Scientist: The target is 4-carboxymuconolactone decarboxylase, with this sequence: MPPPKRDRWRETVDRDRRASSTLLRVTQGNSTDDRPTTRAERYEHGRAVFGAVNEAAPGAIAEALADVSPELEHQISAWAYGEMYARPHLEPRDRQLVTLGMLAALGGCEAQLDIHVGTALDVGLTPREIVEALLQSAVYCGFPRALNATAVAKEVFGRRGLLPVE

The starting minibinder is: MILTLDEALRRFEAILKPRGDDDILEVVRRFIRHMRDNGVKTVDWRQPDPDTIVAHGVAGNNWFFIELTTRN

Modelled complex:
């Protein structure tokens, strides 16, 4: 039987003084043995996963949907990021390549492509690698969808000073 | 709000140093170092109520919580 993991950390420090008090809790768990089970826990975990791959998008999406469909934002954070993107065995950059191909092939997803090209850059994909993924999608989705997706990537690269693509 | 680990540590220091909670701050420093050693890059910084801060980080299959409650 293997030894217990040594990096499991649970610690509470309580400092109670006449004029003030301070309570600290630090906790480490994992998604296999300490799976979030409540709706709030799943959301909080999903927000952390989402923020790890795209710093600006979690807040922007939460704000945009707060007065119309907070449940959609909850599902994006809790399920898409907290359950799916948090899965092991594919690195964040590889997951973005799969996502870019699917969004290009669906068509009509230019706002999502804009976000995900940005995320792909943030997790370490180069503009050349992104262009290659969109080019490959044409094999299955045709030139119109590949052209539309590439135009979105060009706009993102332009805003970031990454043109021409080398 | 998404912060780097260094940004989060600076915020914890700004809260804890004026309070004289140096022993608590040392636990925070050790835990943030532990998070960094495990590959955490950022935390989701929240304040669910006026007295409570939560910083939530992830890396691979691991998740990490720092919860700080202060009262005056």
């Amino acid at each position: 039987m293997p030894p217990p993991k040594r990096d499991r950390w649970r610690e509470t420090v309580d400092r109670d003084r006449r004029a003030s008090s301070t309570l600290l809790r630090v906790t480490q768990g994992n998604s296999t043995d300490d799976r979030p089970t409540t709706r709030a826990e799943r959301y909080e975990h999903g927000r952390a996963v989402f923020g790890a791959v795209n710093e600006a998008a979690p807040g922007a999406i939460a704000e945009a949907l707060a007065d119309v469909s907070p449940e959609l934002e909850h599902q994006i954070s809790a399920w898409a990021y907290g359950e799916m993107y948090a899965r092991p065995h594919l690195e964040p950059r590889d997951r973005q390549l799969v996502t870019l191909g699917m969004l290009a092939a669906l068509g009509g997803c230019e706002a999502q492509l804009d976000i995900h090209v940005g995320t792909a850059l943030d997790v370490g994909l180069t503009p050349r690698e992104i262009v290659e993924a969109l080019l490959q999608s044409a094999v299955y989705c045709g030139f119109p969808r590949a052209l539309n997706a590439t135009a979105v990537a060009k706009e993102v690269f332009g805003r970031r000073g990454l043109l021409p693509v080398e | 709000m998404i912060l780097t680990l260094d940004e989060a540590l600076r915020r914890f220091e700004a809260i804890l140093k004026p309070r004289g909670d140096d022993d608590i701050l040392e636990v925070v420093r050790r835990f943030i170092r532990h998070m960094r050693d495990n590959g955490v890059k950022t935390v989701d910084w929240r304040q669910p109520d006026p007295d409570t801060i939560v910083a939530h980080g992830v890396a691979g299959n691991n998740w990490f919580f720092i919860e700080l409650t202060t009262r005056n």

Colleague: The structures and effects we discuss come from a prediction model, so real binding may differ.

Scientist: The first round changes the binder's D to S at position 44. What happens?

Colleague: D44 forms a salt bridge with the target's R47 and rests against A48. The mutation leaves the ranking about level and is not kept. Serine hardly reaches either residue, so the bridge seems dispensable.

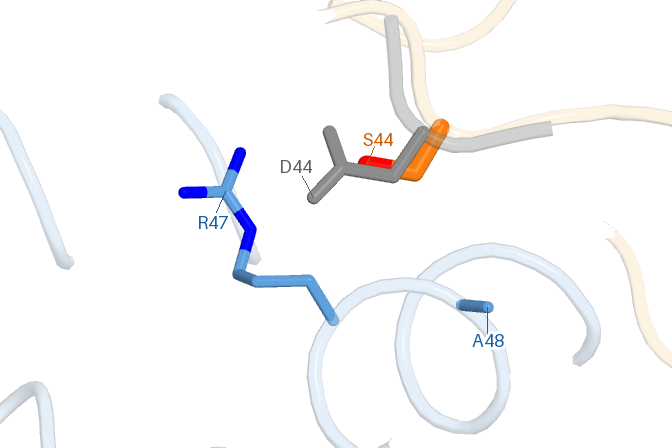
D to S at position 44 beside target R47 and A48, with the old side chain gray, the new one orange and target residues blue. Only one of the repeated predictions is pictured each time, with dashes for its possible hydrogen bonds; the description keeps to bonds found in a majority of the models.

Scientist: What about L to W at position 16 with F to L at position 65?

Colleague: L16, in the first helix, grazes target T22, while F65 makes a backbone hydrogen bond with target T27. Computed binding goes up, making this the best design so far. Leucine preserves that bond, and the larger tryptophan settles against T22. That contact may help, but neither mutation is tested alone.

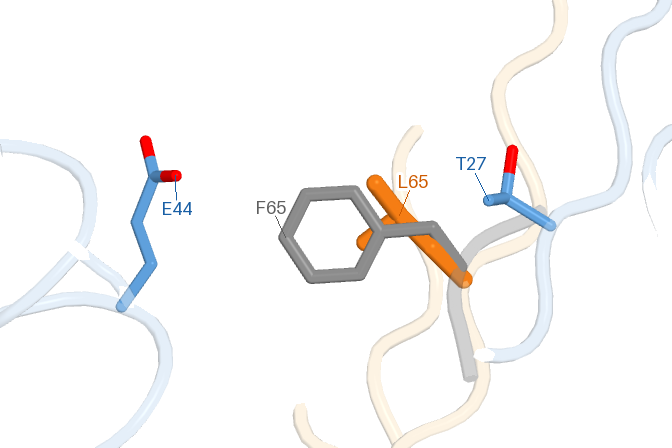
F to L at position 65, with target T27 and E44.

Scientist: Next, T to S at position 42 and E to D at position 67?

Colleague: T42 lightly brushes target G51, A52 and E55, and E67 pairs its backbone with target R25. The variant ranks lower and is dropped. Aspartate keeps the pairing and adds a salt bridge to R25, while serine loses the faint E55 contact. These changes don't readily explain the decline.

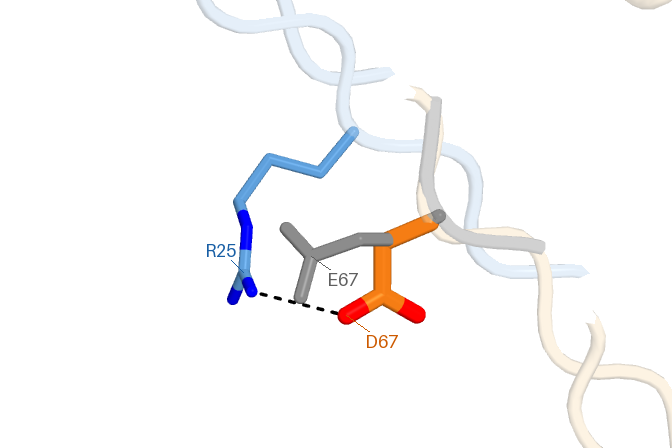
E to D at position 67, with target R25.

Scientist: And I to N at position 2 with D to I at position 23?

Colleague: I2 lies against target G51 and E55, and D23 forms a salt bridge with target R15. Computed binding goes down, so both are discarded. Asparagine adds a hydrogen bond to the G51 backbone, while isoleucine gives up the bridge and only skims V13 and R15. Either mutation could be responsible.

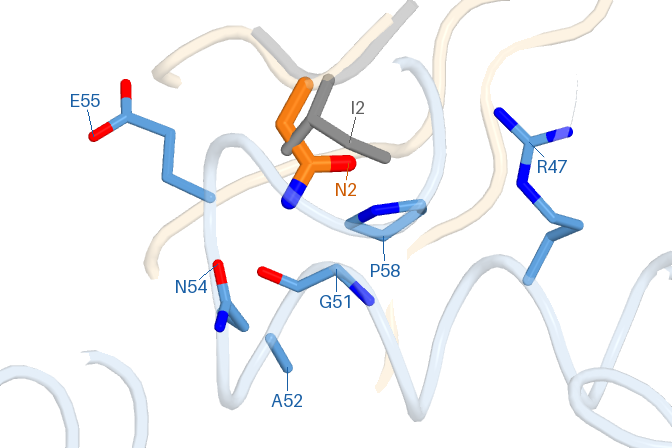
I to N at position 2, with target residues including G51 and E55.

Scientist: How does V to I at position 58 fare?

Colleague: V58, on the third strand, sits against A48 and V49 of a target helix. It ranks lower as isoleucine, so valine stays. The partners are unchanged, and perhaps the extra carbon crowds an already snug fit.

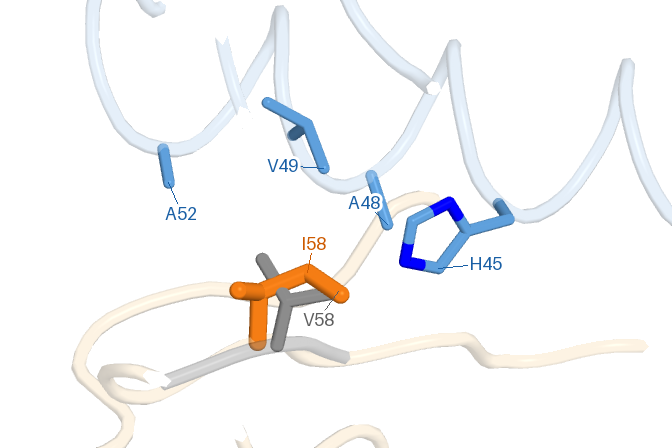
V to I at position 58, with target H45, A48, V49 and A52.

Scientist: What does D to S at position 44 do on the current design?

Colleague: D44 still has its salt bridge to target R47. Computed binding holds about steady, and the mutation isn't adopted. Serine now leans against R47 and A48, possibly offsetting the lost charge pair.

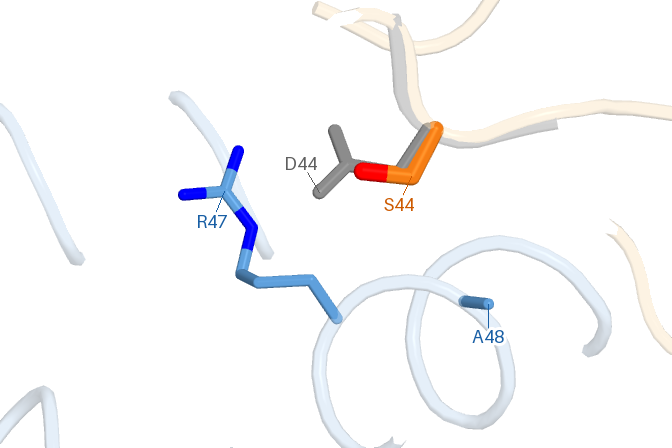
D to S at position 44, with target R47 and A48.

Scientist: Suppose H goes to F at both positions 34 and 56?

Colleague: H34 contacts target R6 and W9 and hydrogen-bonds to Q28. H56 lies against target E44, H45 and A48, bonding to the E44 backbone. This pair ranks far lower and is rejected. The model cannot place the binder reliably, so new contacts are unknown. Phenylalanine is bulkier and cannot make those hydrogen bonds, which might matter at either site.

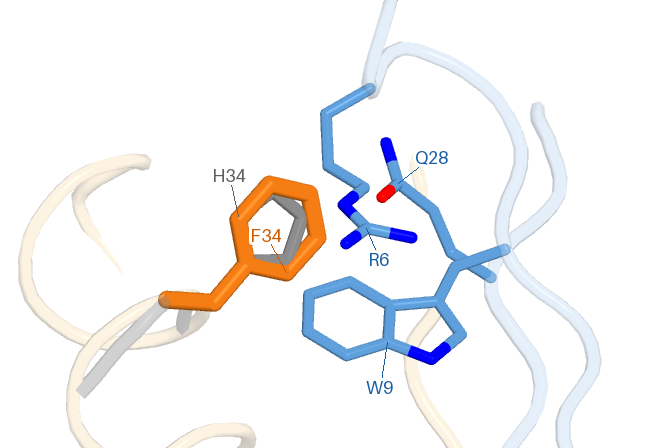
H to F at position 34, overlaid on the earlier design's pose, with target R6, W9 and Q28.

Scientist: And R to Q at position 30?

Colleague: R30, in the second helix, touches target W9 and forms a salt bridge with E11. The ranking hardly moves, and arginine stays. Glutamine loses the bridge and scarcely meets W9, suggesting that these contacts contribute little.

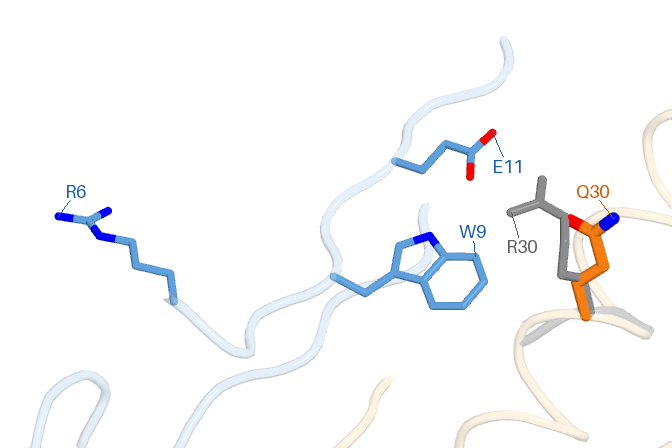
R to Q at position 30, with target R6, W9 and E11.

Scientist: What about H to A at position 56?

Colleague: That histidine lies against target E44, H45 and A48, with a hydrogen bond to the E44 backbone. Computed binding goes up sharply, giving a new best design so far. Alanine touches only E44, while binder F31 gains target Q28 and binder D44 ends up near target E44. Removing the ring probably lets the sheet sit more comfortably against the helix, which would also fit the earlier phenylalanine result.

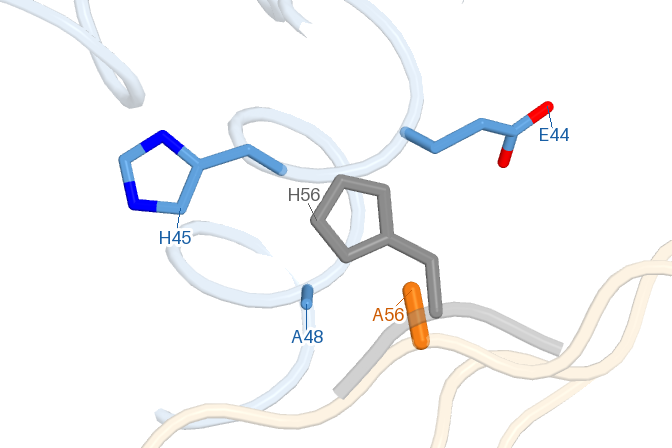
H to A at position 56, with target E44, H45 and A48.

Scientist: Then F to Y at position 31 and I to V at position 66?

Colleague: F31 nestles among target W9, V26, T27 and Q28, and I66 also meets V26. The design ranks lower, so neither carries forward. Tyrosine bonds to the T27 backbone but loses Q28, and valine still reaches V26. A hydroxyl or a shorter side chain may disturb this hydrophobic cluster.

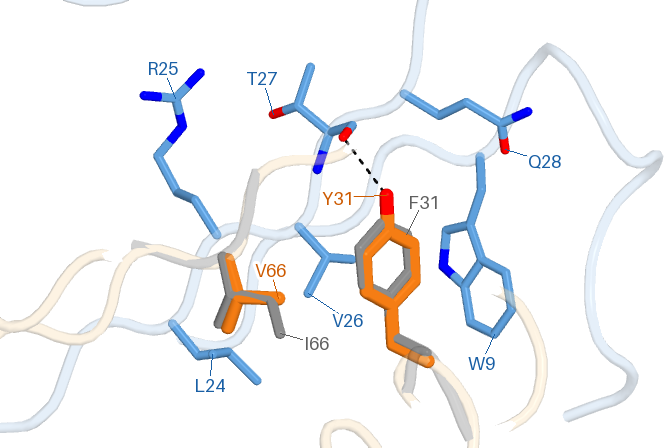
F to Y at position 31 and I to V at position 66, with target W9 and L24 through Q28.

Scientist: How about I to M at position 24 with N to E at position 62?

Colleague: I24 covers target V13, R15, T22 and L24, while N62 hydrogen-bonds to target Q28. Down goes computed binding, and both are set aside. Methionine adds D14 and glutamate keeps the Q28 bond, but binder W16 loses target T22. Small shifts nearby may outweigh the added contact.

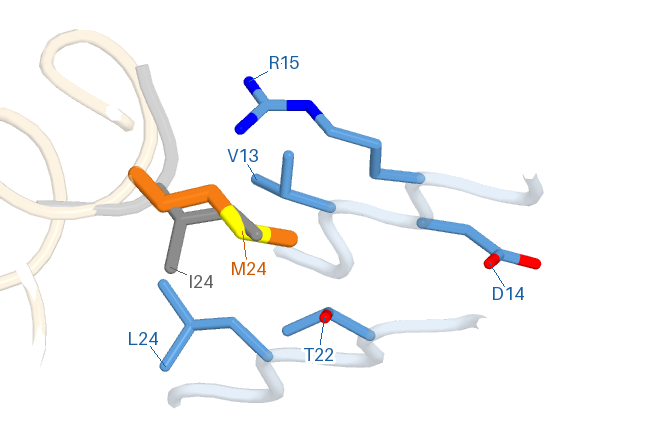
I to M at position 24, with target V13, D14, R15, T22 and L24.

Scientist: With A56 in place, what does V to I at position 58 do?

Colleague: V58 still rests on target A48 and V49. This time the variant ranks far lower, and valine remains. Isoleucine touches V49 and A52 but loses A48, again suggesting too little room.

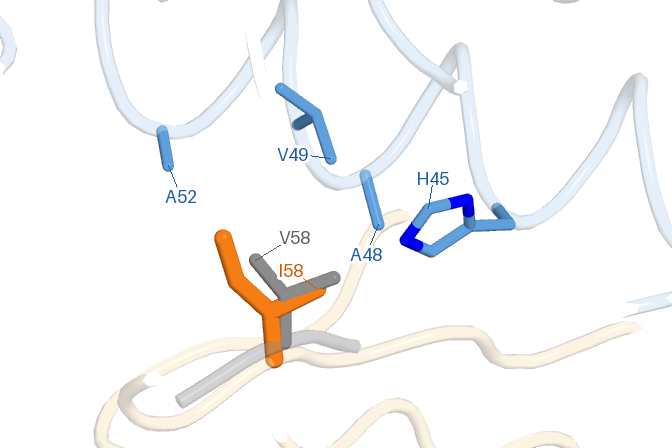
V to I at position 58, with target H45, A48, V49 and A52.

Scientist: And V to Q at position 54 with F to Y at position 64?

Colleague: V54 contacts target E44, and F64 lies against target Q28. Computed binding goes down steeply, so neither is kept. Glutamine leaves E44 and just brushes A40, tyrosine stays on Q28, and binder I2 loses its target contacts. Added polarity at either position may unsettle the fit.

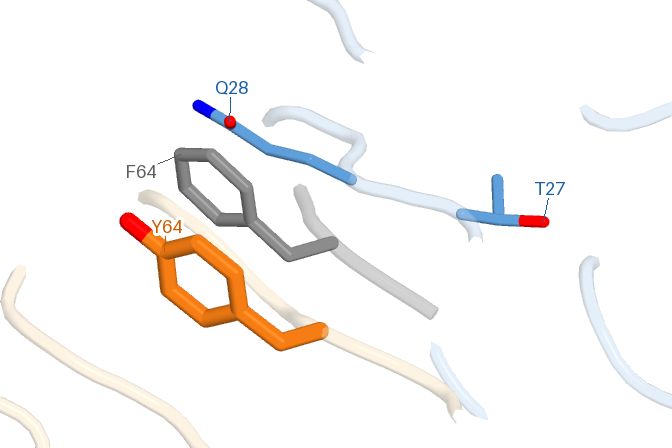
F to Y at position 64, with target T27 and Q28.

Scientist: What of I to S at position 66 and T to W at position 70?

Colleague: Both sit on the fourth strand, I66 against target V26 and T70 against target T22. The pair ranks much lower and is discarded. No dependable complex emerges. Serine could strip hydrophobic cover from V26, or tryptophan could crowd T22.

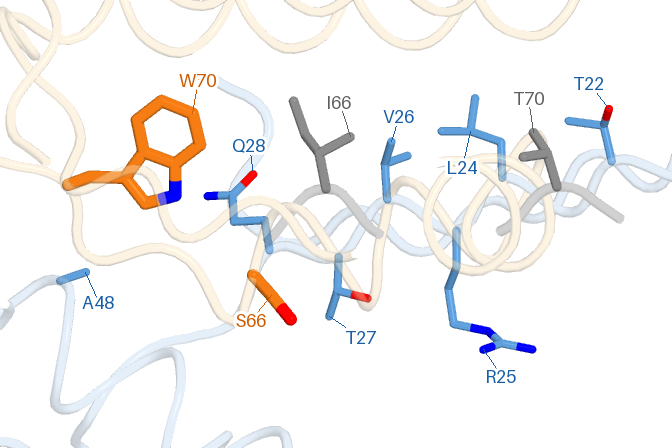
I to S at position 66 and T to W at position 70, overlaid on the earlier design's pose, with target residues including T22 and V26.

Scientist: How does D to S at position 44 play out on this design?

Colleague: D44 bridges to target R47, but also sits near the target's negatively charged E44. Computed binding goes up, and this becomes the best design so far. Serine keeps contact with R47 without repelling E44. That unfavorable pairing appears only once A56 is in place, which may explain why the same mutation makes no difference earlier.

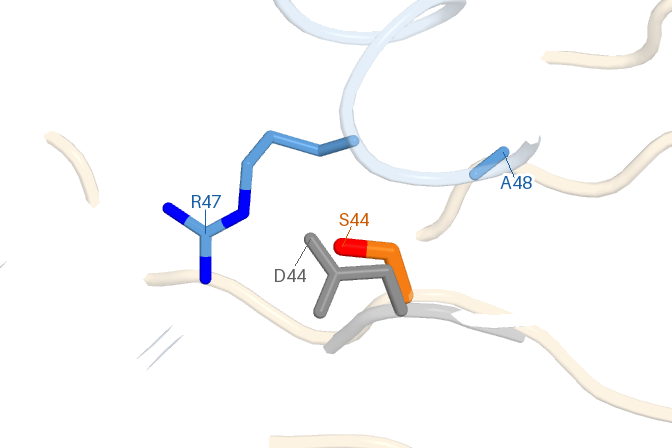
D to S at position 44, with target R47 and A48.

Scientist: Next, F to K at position 64?

Colleague: The F64 ring lies against target Q28. Lysine ranks far lower and is rejected. It gains a hydrogen bond to Q28, but binder F31 loses target T27 and Q28. The nonpolar ring probably supports the surrounding packing, consistent with the tyrosine round.

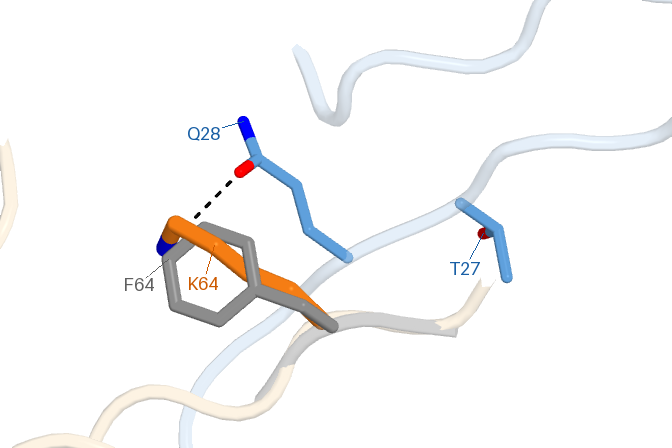
F to K at position 64, with target T27 and Q28.

Scientist: And I to N at position 2 with V to H at position 28?

Colleague: I2 meets target G51 and E55, and V28 touches target L24. Computed binding goes down heavily, and both are dropped. The binder's placement becomes too uncertain to read contacts. Each mutation replaces a hydrophobic side chain with a polar one, which could harm the interface or the fold.

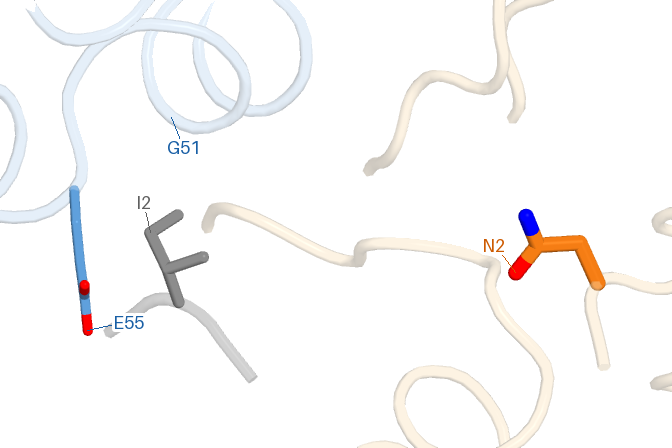
I to N at position 2, overlaid on the earlier design's pose, with target G51 and E55.

Scientist: What about D to L at position 23?

Colleague: D23 holds a salt bridge to target R15. The ranking is essentially unchanged, so aspartate stays. Leucine lies against V13 and R15 while binder D21 takes over the bridge, a plausible compensation. That casts some suspicion on N2 in the earlier round that paired it with I23.

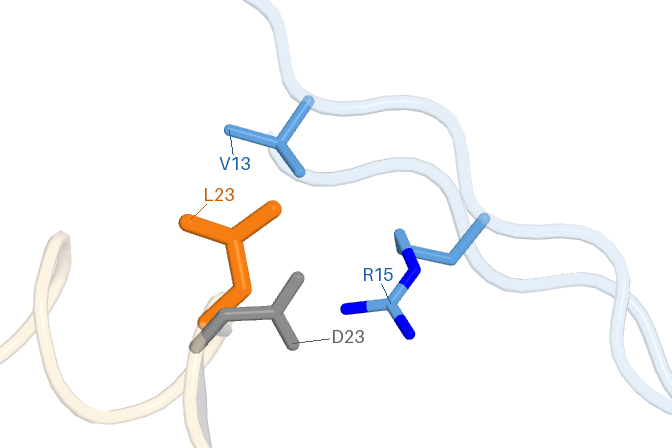
D to L at position 23, with target V13 and R15.

Scientist: And R to F at position 33 with R to E at position 46?

Colleague: R33 has no lasting contact with the target. R46 touches target Y43, E44 and R47, forming a salt bridge with E44 despite the nearby positive R47. The variant ranks far lower and isn't kept. F33 also makes no lasting contact, while E46 bridges to R47, loses Y43 and faces the like charge of E44. Repulsion from E44 is plausible, though F33 may contribute.

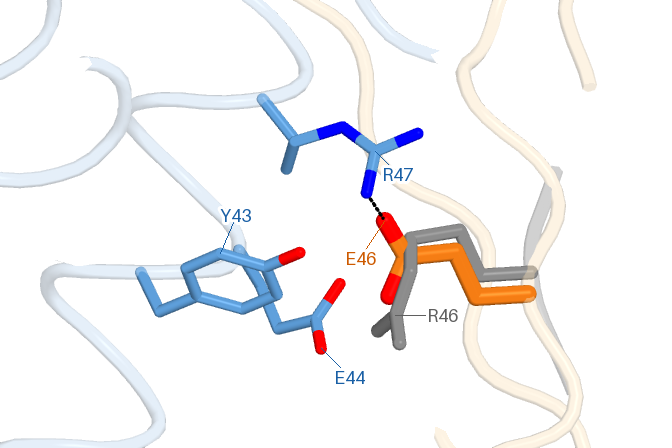
R to E at position 46, with target Y43, E44 and R47.

Scientist: Which design comes out best overall?

Colleague: The one carrying W16, S44, A56 and L65, which ranks far higher than the start and has a confidently predicted interface: MILTLDEALRRFEAIWKPRGDDDILEVVRRFIRHMRDNGVKTVSWRQPDPDTIVAAGVAGNNWFLIELTTRN

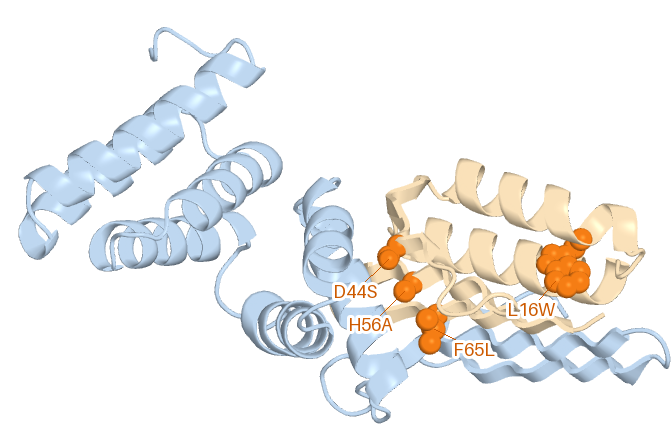
The final complex, with the target pale blue, the binder pale orange and side chains that differ from the start as orange spheres.

Scientist: So what does this target want from a binder?

Colleague: The predictions favor a strand, binder positions 63 to 71, pairing its backbone along target S21 to G29, with W63 reaching toward target H45. They favor hydrophobic I24, V28, F31, F64 and I66 along the target's strand around L24, V26 and Q28, though only position 64 is tested alone.

Against the target's helix, they favor small side chains: alanine at 56, valine at 58 and, once A56 is present, neutral serine at 44. Binder R46 appears to suit target E44, while the salt bridges from positions 23 and 30 look optional. The changes to avoid are extra bulk against that helix, negative charge near target E44, and polar replacements in the hydrophobic patch, even when they add a hydrogen bond.